The binder covered a helical surface of the Mesorhizobium toxin ParE1/3/4, where acidic side chains lay among aromatic and aliphatic ones. It was an antibody Fv, and its heavy and light chains are each numbered sequentially here. All structures and changes in binding came from computation, not measurement.

Target sequence: MAYKVTYRPLAVGDLDRIYDFIALDSAERAFSYVSRIRDHCDKLSEMPERGVPRDDLAPGVRTLSFERRVLIAYRVDHNAVRIVRVFYAGQDFPSEWVES

Starting design: VH: EVQLQQSGPELVQPGASVKISCKTSGYTYTLNAIHWVKQSHGKSLEWIGGILTGIGETSYKQSFKDKATLTVDKSSSTAYMELNSLTSEDSAVYYCATTRVKYWGQGTLVTVSA VL: DILLTQSPAILSVSPGERVSFSCRASQSVKNFLHWFQQRINGSPRLLIEYANRLKSGIPSRFSGSGSGTDFTLTINSVESEDIADYYCQQLLSKPLTFGSGTKLEIK

The predicted pose of the binder on its target:
Amino acid sequence: MAYKVTYRPLAVGDLDRIYDFIALDSAERAFSYVSRIRDHCDKLSEMPERGVPRDDLAPGVRTLSFERRVLIAYRVDHNAVRIVRVFYAGQDFPSEWVES
Amino acid sequence: EVQLQQSGPELVQPGASVKISCKTSGYTYTLNAIHWVKQSHGKSLEWIGGILTGIGETSYKQSFKDKATLTVDKSSSTAYMELNSLTSEDSAVYYCATTRVKYWGQGTLVTVSA
Amino acid sequence: DILLTQSPAILSVSPGERVSFSCRASQSVKNFLHWFQQRINGSPRLLIEYANRLKSGIPSRFSGSGSGTDFTLTINSVESEDIADYYCQQLLSKPLTFGSGTKLEIK
Repeated sequence: MAYKVTYRPLAVGDLDRIYDFIALDSAERAFSYVSRIRDHCDKLSEMPERGVPRDDLAPGVRTLSFERRVLIAYRVDHNAVRIVRVFYAGQDFPSEWVES
Repeated sequence: EVQLQQSGPELVQPGASVKISCKTSGYTYTLNAIHWVKQSHGKSLEWIGGILTGIGETSYKQSFKDKATLTVDKSSSTAYMELNSLTSEDSAVYYCATTRVKYWGQGTLVTVSA
Repeated sequence: DILLTQSPAILSVSPGERVSFSCRASQSVKNFLHWFQQRINGSPRLLIEYANRLKSGIPSRFSGSGSGTDFTLTINSVESEDIADYYCQQLLSKPLTFGSGTKLEIK
């Protein structure tokens, strides 16, 4: 049974920030890159526990990397995967975990 | 949910300057990109420029490079556009909009008295 | 600068009719084209992003099609609340540009 993958408001904002940064040079590259990140996240529908458990960040959080530059943080609920944050290369982890 | 609240209407004399604000609310993280758009006579939409709020980098349509100045105050999550040397041709509604022009402010009417 | 030409300037239709709005670009914008609705005294409202992606919360009677230089916005059954101006906007290259708009009137 496939899990439903959803994106929380802060994760949507994180993706928008990645888009805007890349779109400084190329809207096409920005669109493609963010699309590939979303495709990578969507694969969690079939493999929801693929990511590394990161209870050190927050209870129940898992992370999944994308091309060594993006760290996707998510939670698994009954039949659902919720993408909570998406961090881009050079970002420090927040001193306190914040999600929506 | 992103809400953009712009400053109120301005009635100004020719030759003056005006500074319009655009404050995001409902955000708990860094503003992304803010774009500014002019709408003349209720129909024409014209992109003025944009600013990356995290680093302050700007991009302008060539015709607005000497007219508009875009800035941001990160501490208040507020973007600004200053219009200088106003003429009647600058009378318009000015909008701010977010990333990919997805969410729009309510508009700020600027009227330059003849 | 990429010119967006919208035609016609005014569409006048009866309630329930299907209506289509045309936007033609002076050079390819690929799928980097958005459609906006602006009601009288209102701000622009995004309807369709990237040529054919319906924005969440927009009624399903709206749809978009096309790529490259020729784009169409369609309302499959016009309602009175659809009275507005409609604009296309390209976001492939700077400066970002908008069409001149098409006004929808209900007979």

The first variant combined heavy p.Arg100Lys / light p.Arg53Ser. Heavy Arg100, in CDR-H3, formed a salt bridge with target Asp16 and rested against target Tyr19, while light Arg53, in CDR-L2, lay against target Phe31. Predicted affinity was maintained, and the starting design was kept. Lysine preserved both heavy-chain contacts, suggesting that either positive side chain could serve, whereas serine made no stable contact.

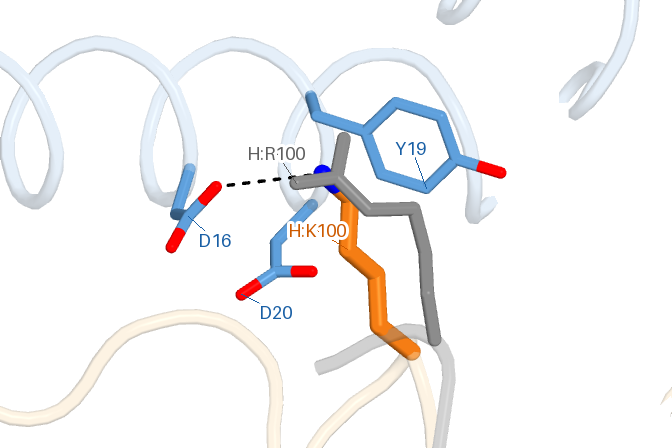
Heavy p.Arg100Lys near target Asp16, Tyr19 and Asp20, with the old side chain gray, the new one orange and target residues blue. In every panel, a dashed line is a polar contact in that particular model; a bond that most other predictions lack is treated as absent in the text.

Next came heavy p.Thr99Ser / light p.Lys94Phe. Heavy Thr99, in CDR-H3, contacted target Asp16 and Asp20, hydrogen bonding to the latter, and light Lys94, in CDR-L3, grazed target Leu24. The predicted effect on binding was favorable, and both substitutions were carried forward. Serine kept the hydrogen bond and the Asp16 contact, phenylalanine brushed target Ala23, and heavy Glu57 lost contact with target Leu24. These contacts did not clearly explain the gain.

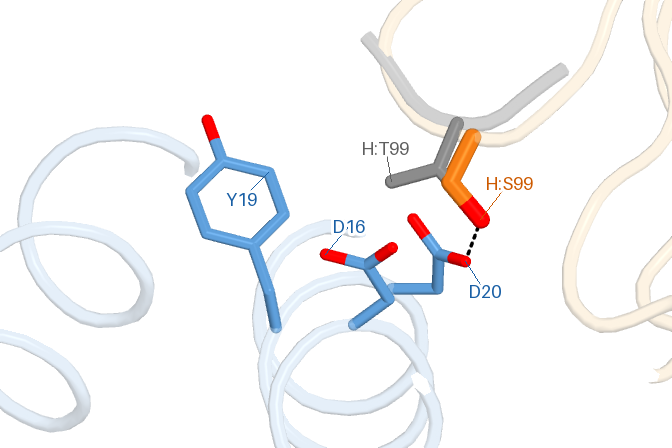
Heavy p.Thr99Ser near target Asp16, Tyr19 and Asp20.

Light p.Leu91Tyr replaced a CDR-L3 leucine that only skimmed target Tyr19 and Ala27. This variant was predicted to bind worse than the best design so far. Tyrosine made the same marginal contacts, while heavy Leu52 gained packing with target Phe21 and light Phe94 with target Leu24, leaving the decline unexplained.

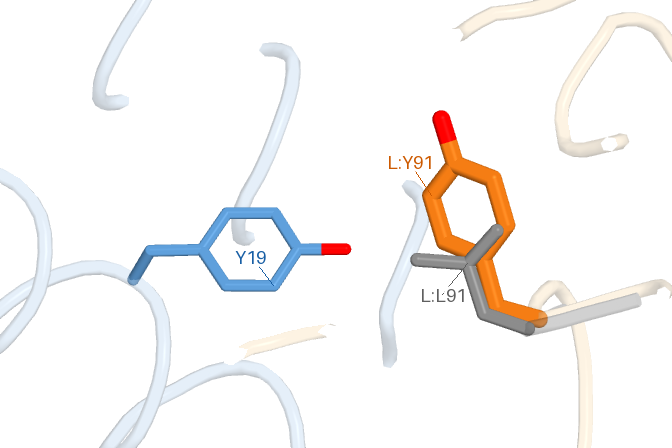
Light p.Leu91Tyr beside target Tyr19.

In light p.Phe32Trp / p.Phe94Ile, the first substitution replaced a CDR-L1 ring seated against target Ala27, Glu28 and Phe31, and the second a ring grazing target Ala23. The computed verdict was strongly unfavorable. No reliable binding arrangement emerged. The larger indole may have fitted poorly, but its effect was not isolated.

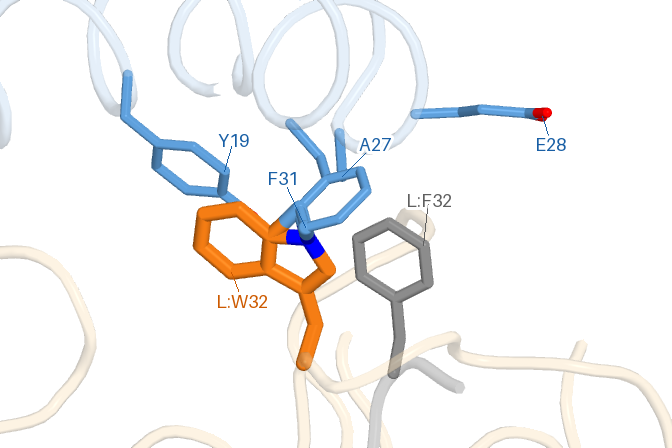
Light p.Phe32Trp among target Tyr19, Ala27, Glu28 and Phe31.

Heavy p.Ser99His exchanged the serine that contacted target Asp16 and hydrogen bonded to target Asp20. In the prediction, it performed far worse than the best design so far. Histidine touched Asp16 and hydrogen bonded there instead. Target Asp20 gained a hydrogen bond with heavy Asn32 but lost its backbone hydrogen bond with heavy Ala33. The ring probably disturbed a polar network that accommodated the smaller serine and threonine.

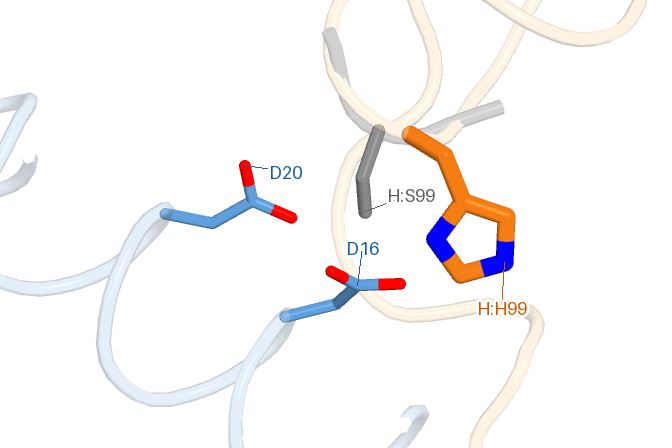
Heavy p.Ser99His near target Asp16 and Asp20.

Heavy p.Arg100Asn put a neutral amide in place of the arginine that paired with target Asp16 and leaned on target Tyr19. Predicted affinity worsened sharply. The complex could not be modelled with confidence. Since lysine had been tolerated, the likely cause was the loss of a positive charge able to reach the aspartate.

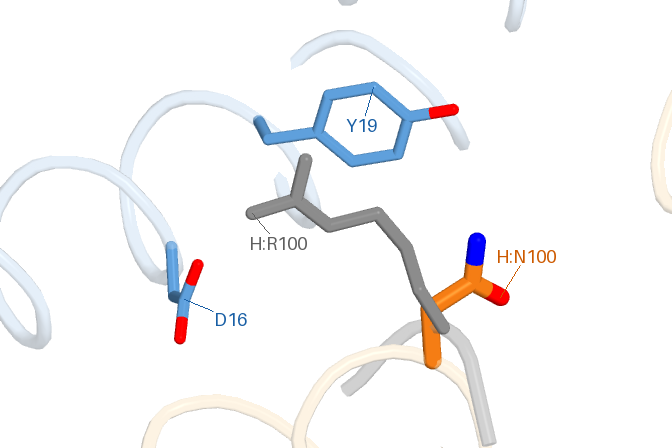
Heavy p.Arg100Asn laid onto the earlier design's pose, with target Asp16 and Tyr19.

Heavy p.Asn32His / light p.Leu91Met altered two loosely engaged residues. In the best design so far, heavy Asn32 of CDR-H1 brushed target Gly13, Asp16, Arg17 and Asp20, and light Leu91 skimmed target Tyr19 and Ala27. The variant was expected to bind much more weakly. Histidine settled against target Arg17 and methionine kept the leucine's faint contacts, neither of which accounted for the loss.

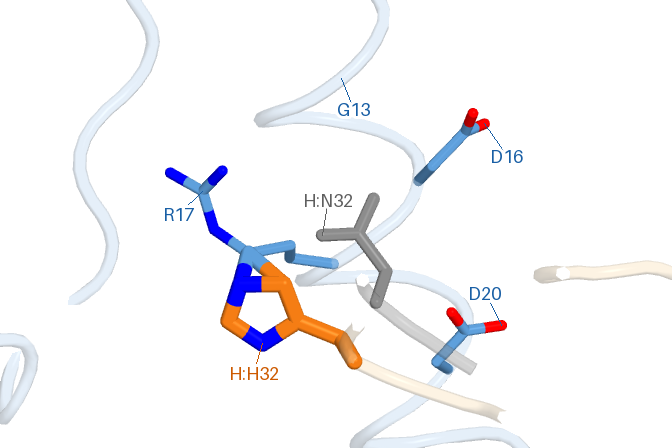
Heavy p.Asn32His near target Gly13, Asp16, Arg17 and Asp20.

Heavy p.Thr28Ser / p.Arg100Asn changed a CDR-H1 threonine that grazed target Pro9 and Leu10, along with the arginine engaging target Asp16 and Tyr19. The modelled effect on binding was severely detrimental. Serine lay against target Arg17, while asparagine retained the Tyr19 contact and made a backbone hydrogen bond with target Asp20. Heavy Ala33 and Leu52 lost their contacts with that aspartate. New packing at target Phe21 and Leu24 apparently could not offset the missing salt bridge.

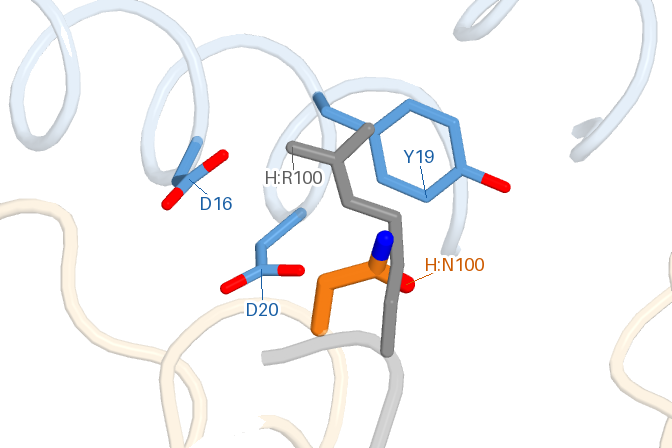
Heavy p.Arg100Asn near target Asp16, Tyr19 and Asp20.

Light p.Tyr50Leu / p.Phe94Val replaced a CDR-L2 tyrosine, which hydrogen bonded to target Tyr19 and rested on target Phe31, and the phenylalanine grazing target Ala23. The predicted verdict was strongly unfavorable. The binder could not be placed reliably. Leucine lacks both the hydroxyl and the ring that tyrosine used, a plausible cause, although valine may have contributed.

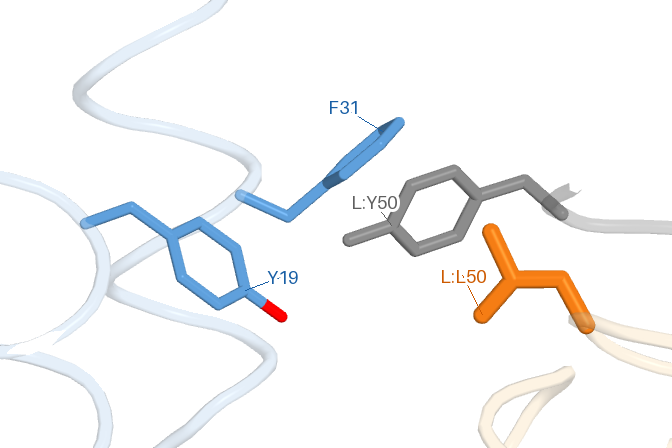
Light p.Tyr50Leu near target Tyr19 and Phe31.

Heavy p.Tyr29Phe / p.Asn32Gln fell within CDR-H1, where the tyrosine lightly touched target Val12 and Asp16 and the asparagine brushed target Gly13, Asp16, Arg17 and Asp20. The variant was computed to outperform the best design so far, and both substitutions were retained. Glutamine lay against target Asp16 and hydrogen bonded to it, while phenylalanine had no lasting contact. Heavy Leu31 gained packing with target Gly13, and heavy Leu52 and Ile55 with target Phe21, although heavy Ser99 lost its packing with target Asp16. Glutamine's extra methylene may have brought its amide within reach, but neither substitution was tested alone.

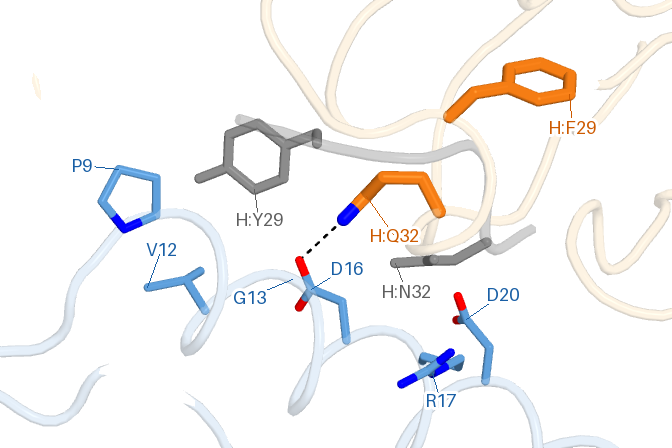
Heavy p.Tyr29Phe / p.Asn32Gln with target Pro9, Val12, Gly13, Asp16, Arg17 and Asp20.

Light p.Asn31Phe replaced a CDR-L1 asparagine in marginal contact with target Phe31. Predicted affinity improved, and the substitution was carried forward. The new ring packed against that target phenylalanine, probably covering its nonpolar surface better than a small polar amide could.

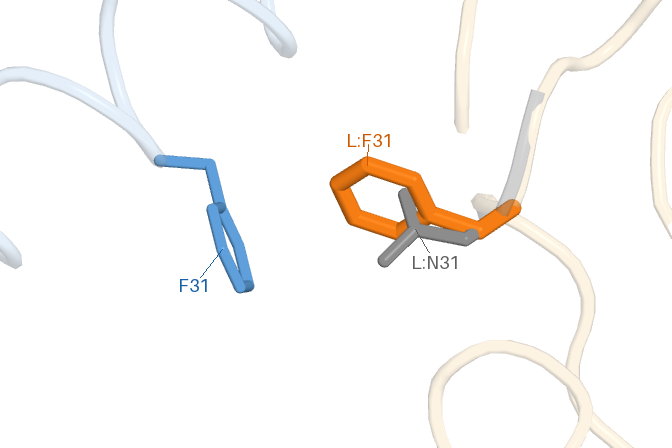
Light p.Asn31Phe beside target Phe31.

Heavy p.Arg100Ser shortened the side chain that bridged to target Asp16 and lay along target Tyr19. This variant was predicted to bind far worse. Serine only grazed target Tyr19 and Asp20, heavy Gln32 disengaged from target Asp16, and heavy Leu31 left target Gly13. New contacts, including a salt bridge from heavy Lys102 to target Asp16, did not compensate, suggesting that the placement of the charge mattered.

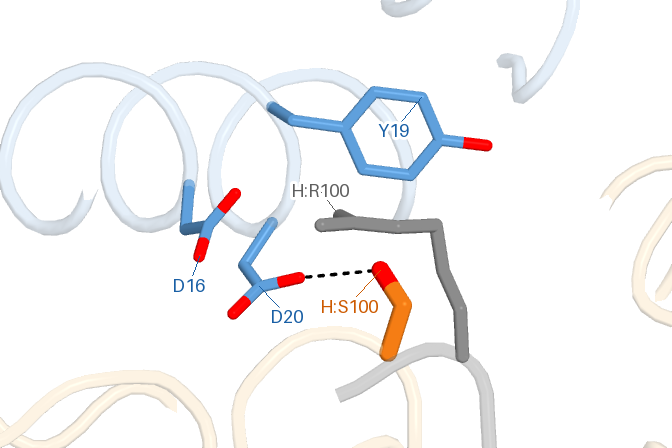
Heavy p.Arg100Ser near target Asp16, Tyr19 and Asp20.

Light p.Phe32Val / p.Leu91Phe exchanged the ring against target Ala27, Glu28 and Phe31 and the leucine skimming target Tyr19 and Ala27. The computed effect on binding was highly detrimental. No dependable complex was obtained. Valine may have been too small to span the patch, although the other variants at light position 91 had also fared poorly.

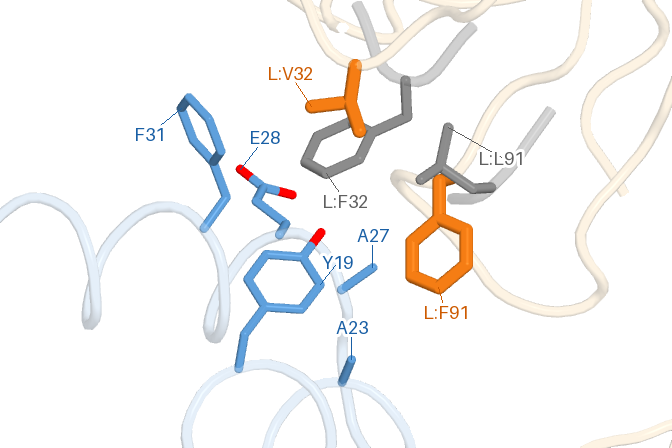
Light p.Phe32Val / p.Leu91Phe with target Tyr19, Ala23, Ala27, Glu28 and Phe31.

Heavy p.Ala33Arg / light p.Arg53Leu altered the CDR-H1 alanine that shared a backbone hydrogen bond with target Asp20 and the arginine lying against target Phe31. The modelled verdict was strongly unfavorable. The binding geometry was left uncertain. Because light position 53 had tolerated serine, crowding by the new heavy-chain arginine seemed the likelier cause, though it was not isolated.

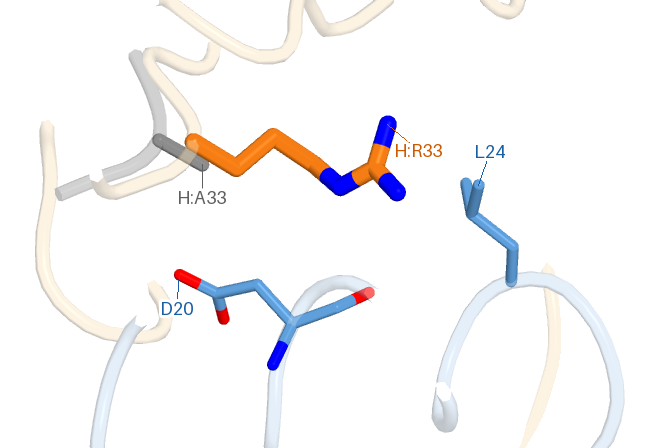
Heavy p.Ala33Arg laid onto the earlier design's pose, with target Asp20 and Leu24.

Heavy p.Leu31Glu / light p.Phe31Ser replaced a CDR-H1 leucine resting on target Gly13 and Arg17 and the light-chain ring against target Phe31. The variant was predicted to perform far worse than the best design so far. It yielded no trustworthy placement, possibly because polar side chains had replaced nonpolar contacts on both chains at once.

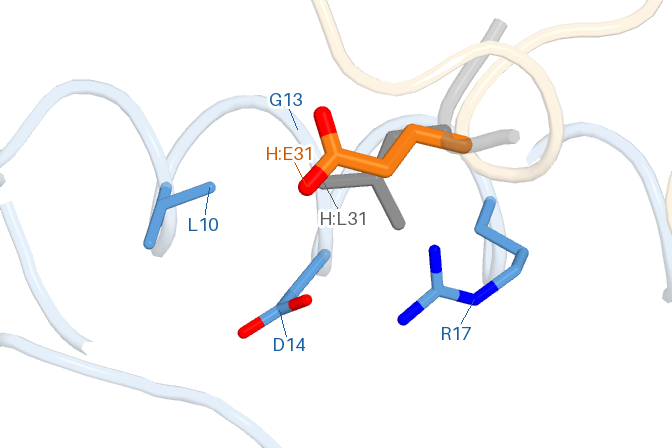
Heavy p.Leu31Glu near target Leu10, Gly13, Asp14 and Arg17.

The best design overall carried heavy p.Tyr29Phe / p.Asn32Gln / p.Thr99Ser and light p.Asn31Phe / p.Lys94Phe. It was predicted to bind far better than the starting design, and its interface was modelled with confidence.

Final design: VH: EVQLQQSGPELVQPGASVKISCKTSGYTFTLQAIHWVKQSHGKSLEWIGGILTGIGETSYKQSFKDKATLTVDKSSSTAYMELNSLTSEDSAVYYCATSRVKYWGQGTLVTVSA VL: DILLTQSPAILSVSPGERVSFSCRASQSVKFFLHWFQQRINGSPRLLIEYANRLKSGIPSRFSGSGSGTDFTLTINSVESEDIADYYCQQLLSFPLTFGSGTKLEIK

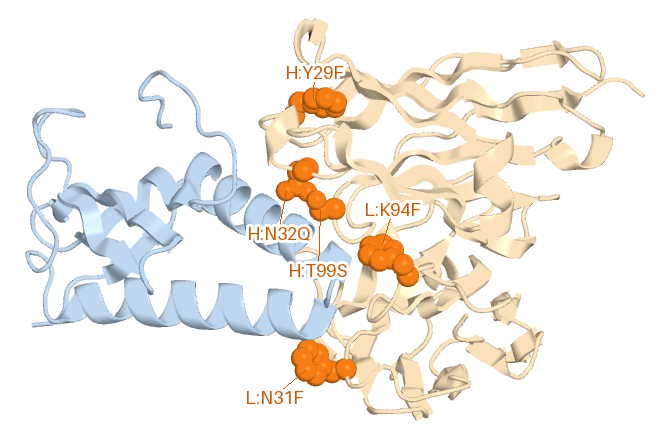
The whole final complex, with the target pale blue, the binder pale orange and side chains that differ from the start as orange spheres.

Overall, the predictions favored polar partners for target Asp16 and Asp20, flanked by nonpolar packing. Target Asp16 was best served by a long, positive side chain at heavy position 100, with heavy Gln32 adding a hydrogen bond. Target Asp20 suited a small hydroxyl-bearing residue at heavy position 99 and the backbone hydrogen bond with heavy Ala33. Around target Tyr19 and Phe31, the favored residues were aromatic: light Phe31, Phe32 and Tyr50. In the final model, heavy Leu31 also covered target Gly13 and Arg17, heavy Leu52 and Ile55 and light Phe94 shared the patch at target Phe21 and Leu24, and light Lys30 paired with target Glu28.

The predictions disfavored short neutral residues at heavy position 100, histidine at heavy position 99 and tyrosine at light position 91. Less certainly, because the substitutions came in pairs, they also argued against enlarging heavy Ala33, placing a negative charge at heavy position 31, or replacing light Phe32 or Tyr50.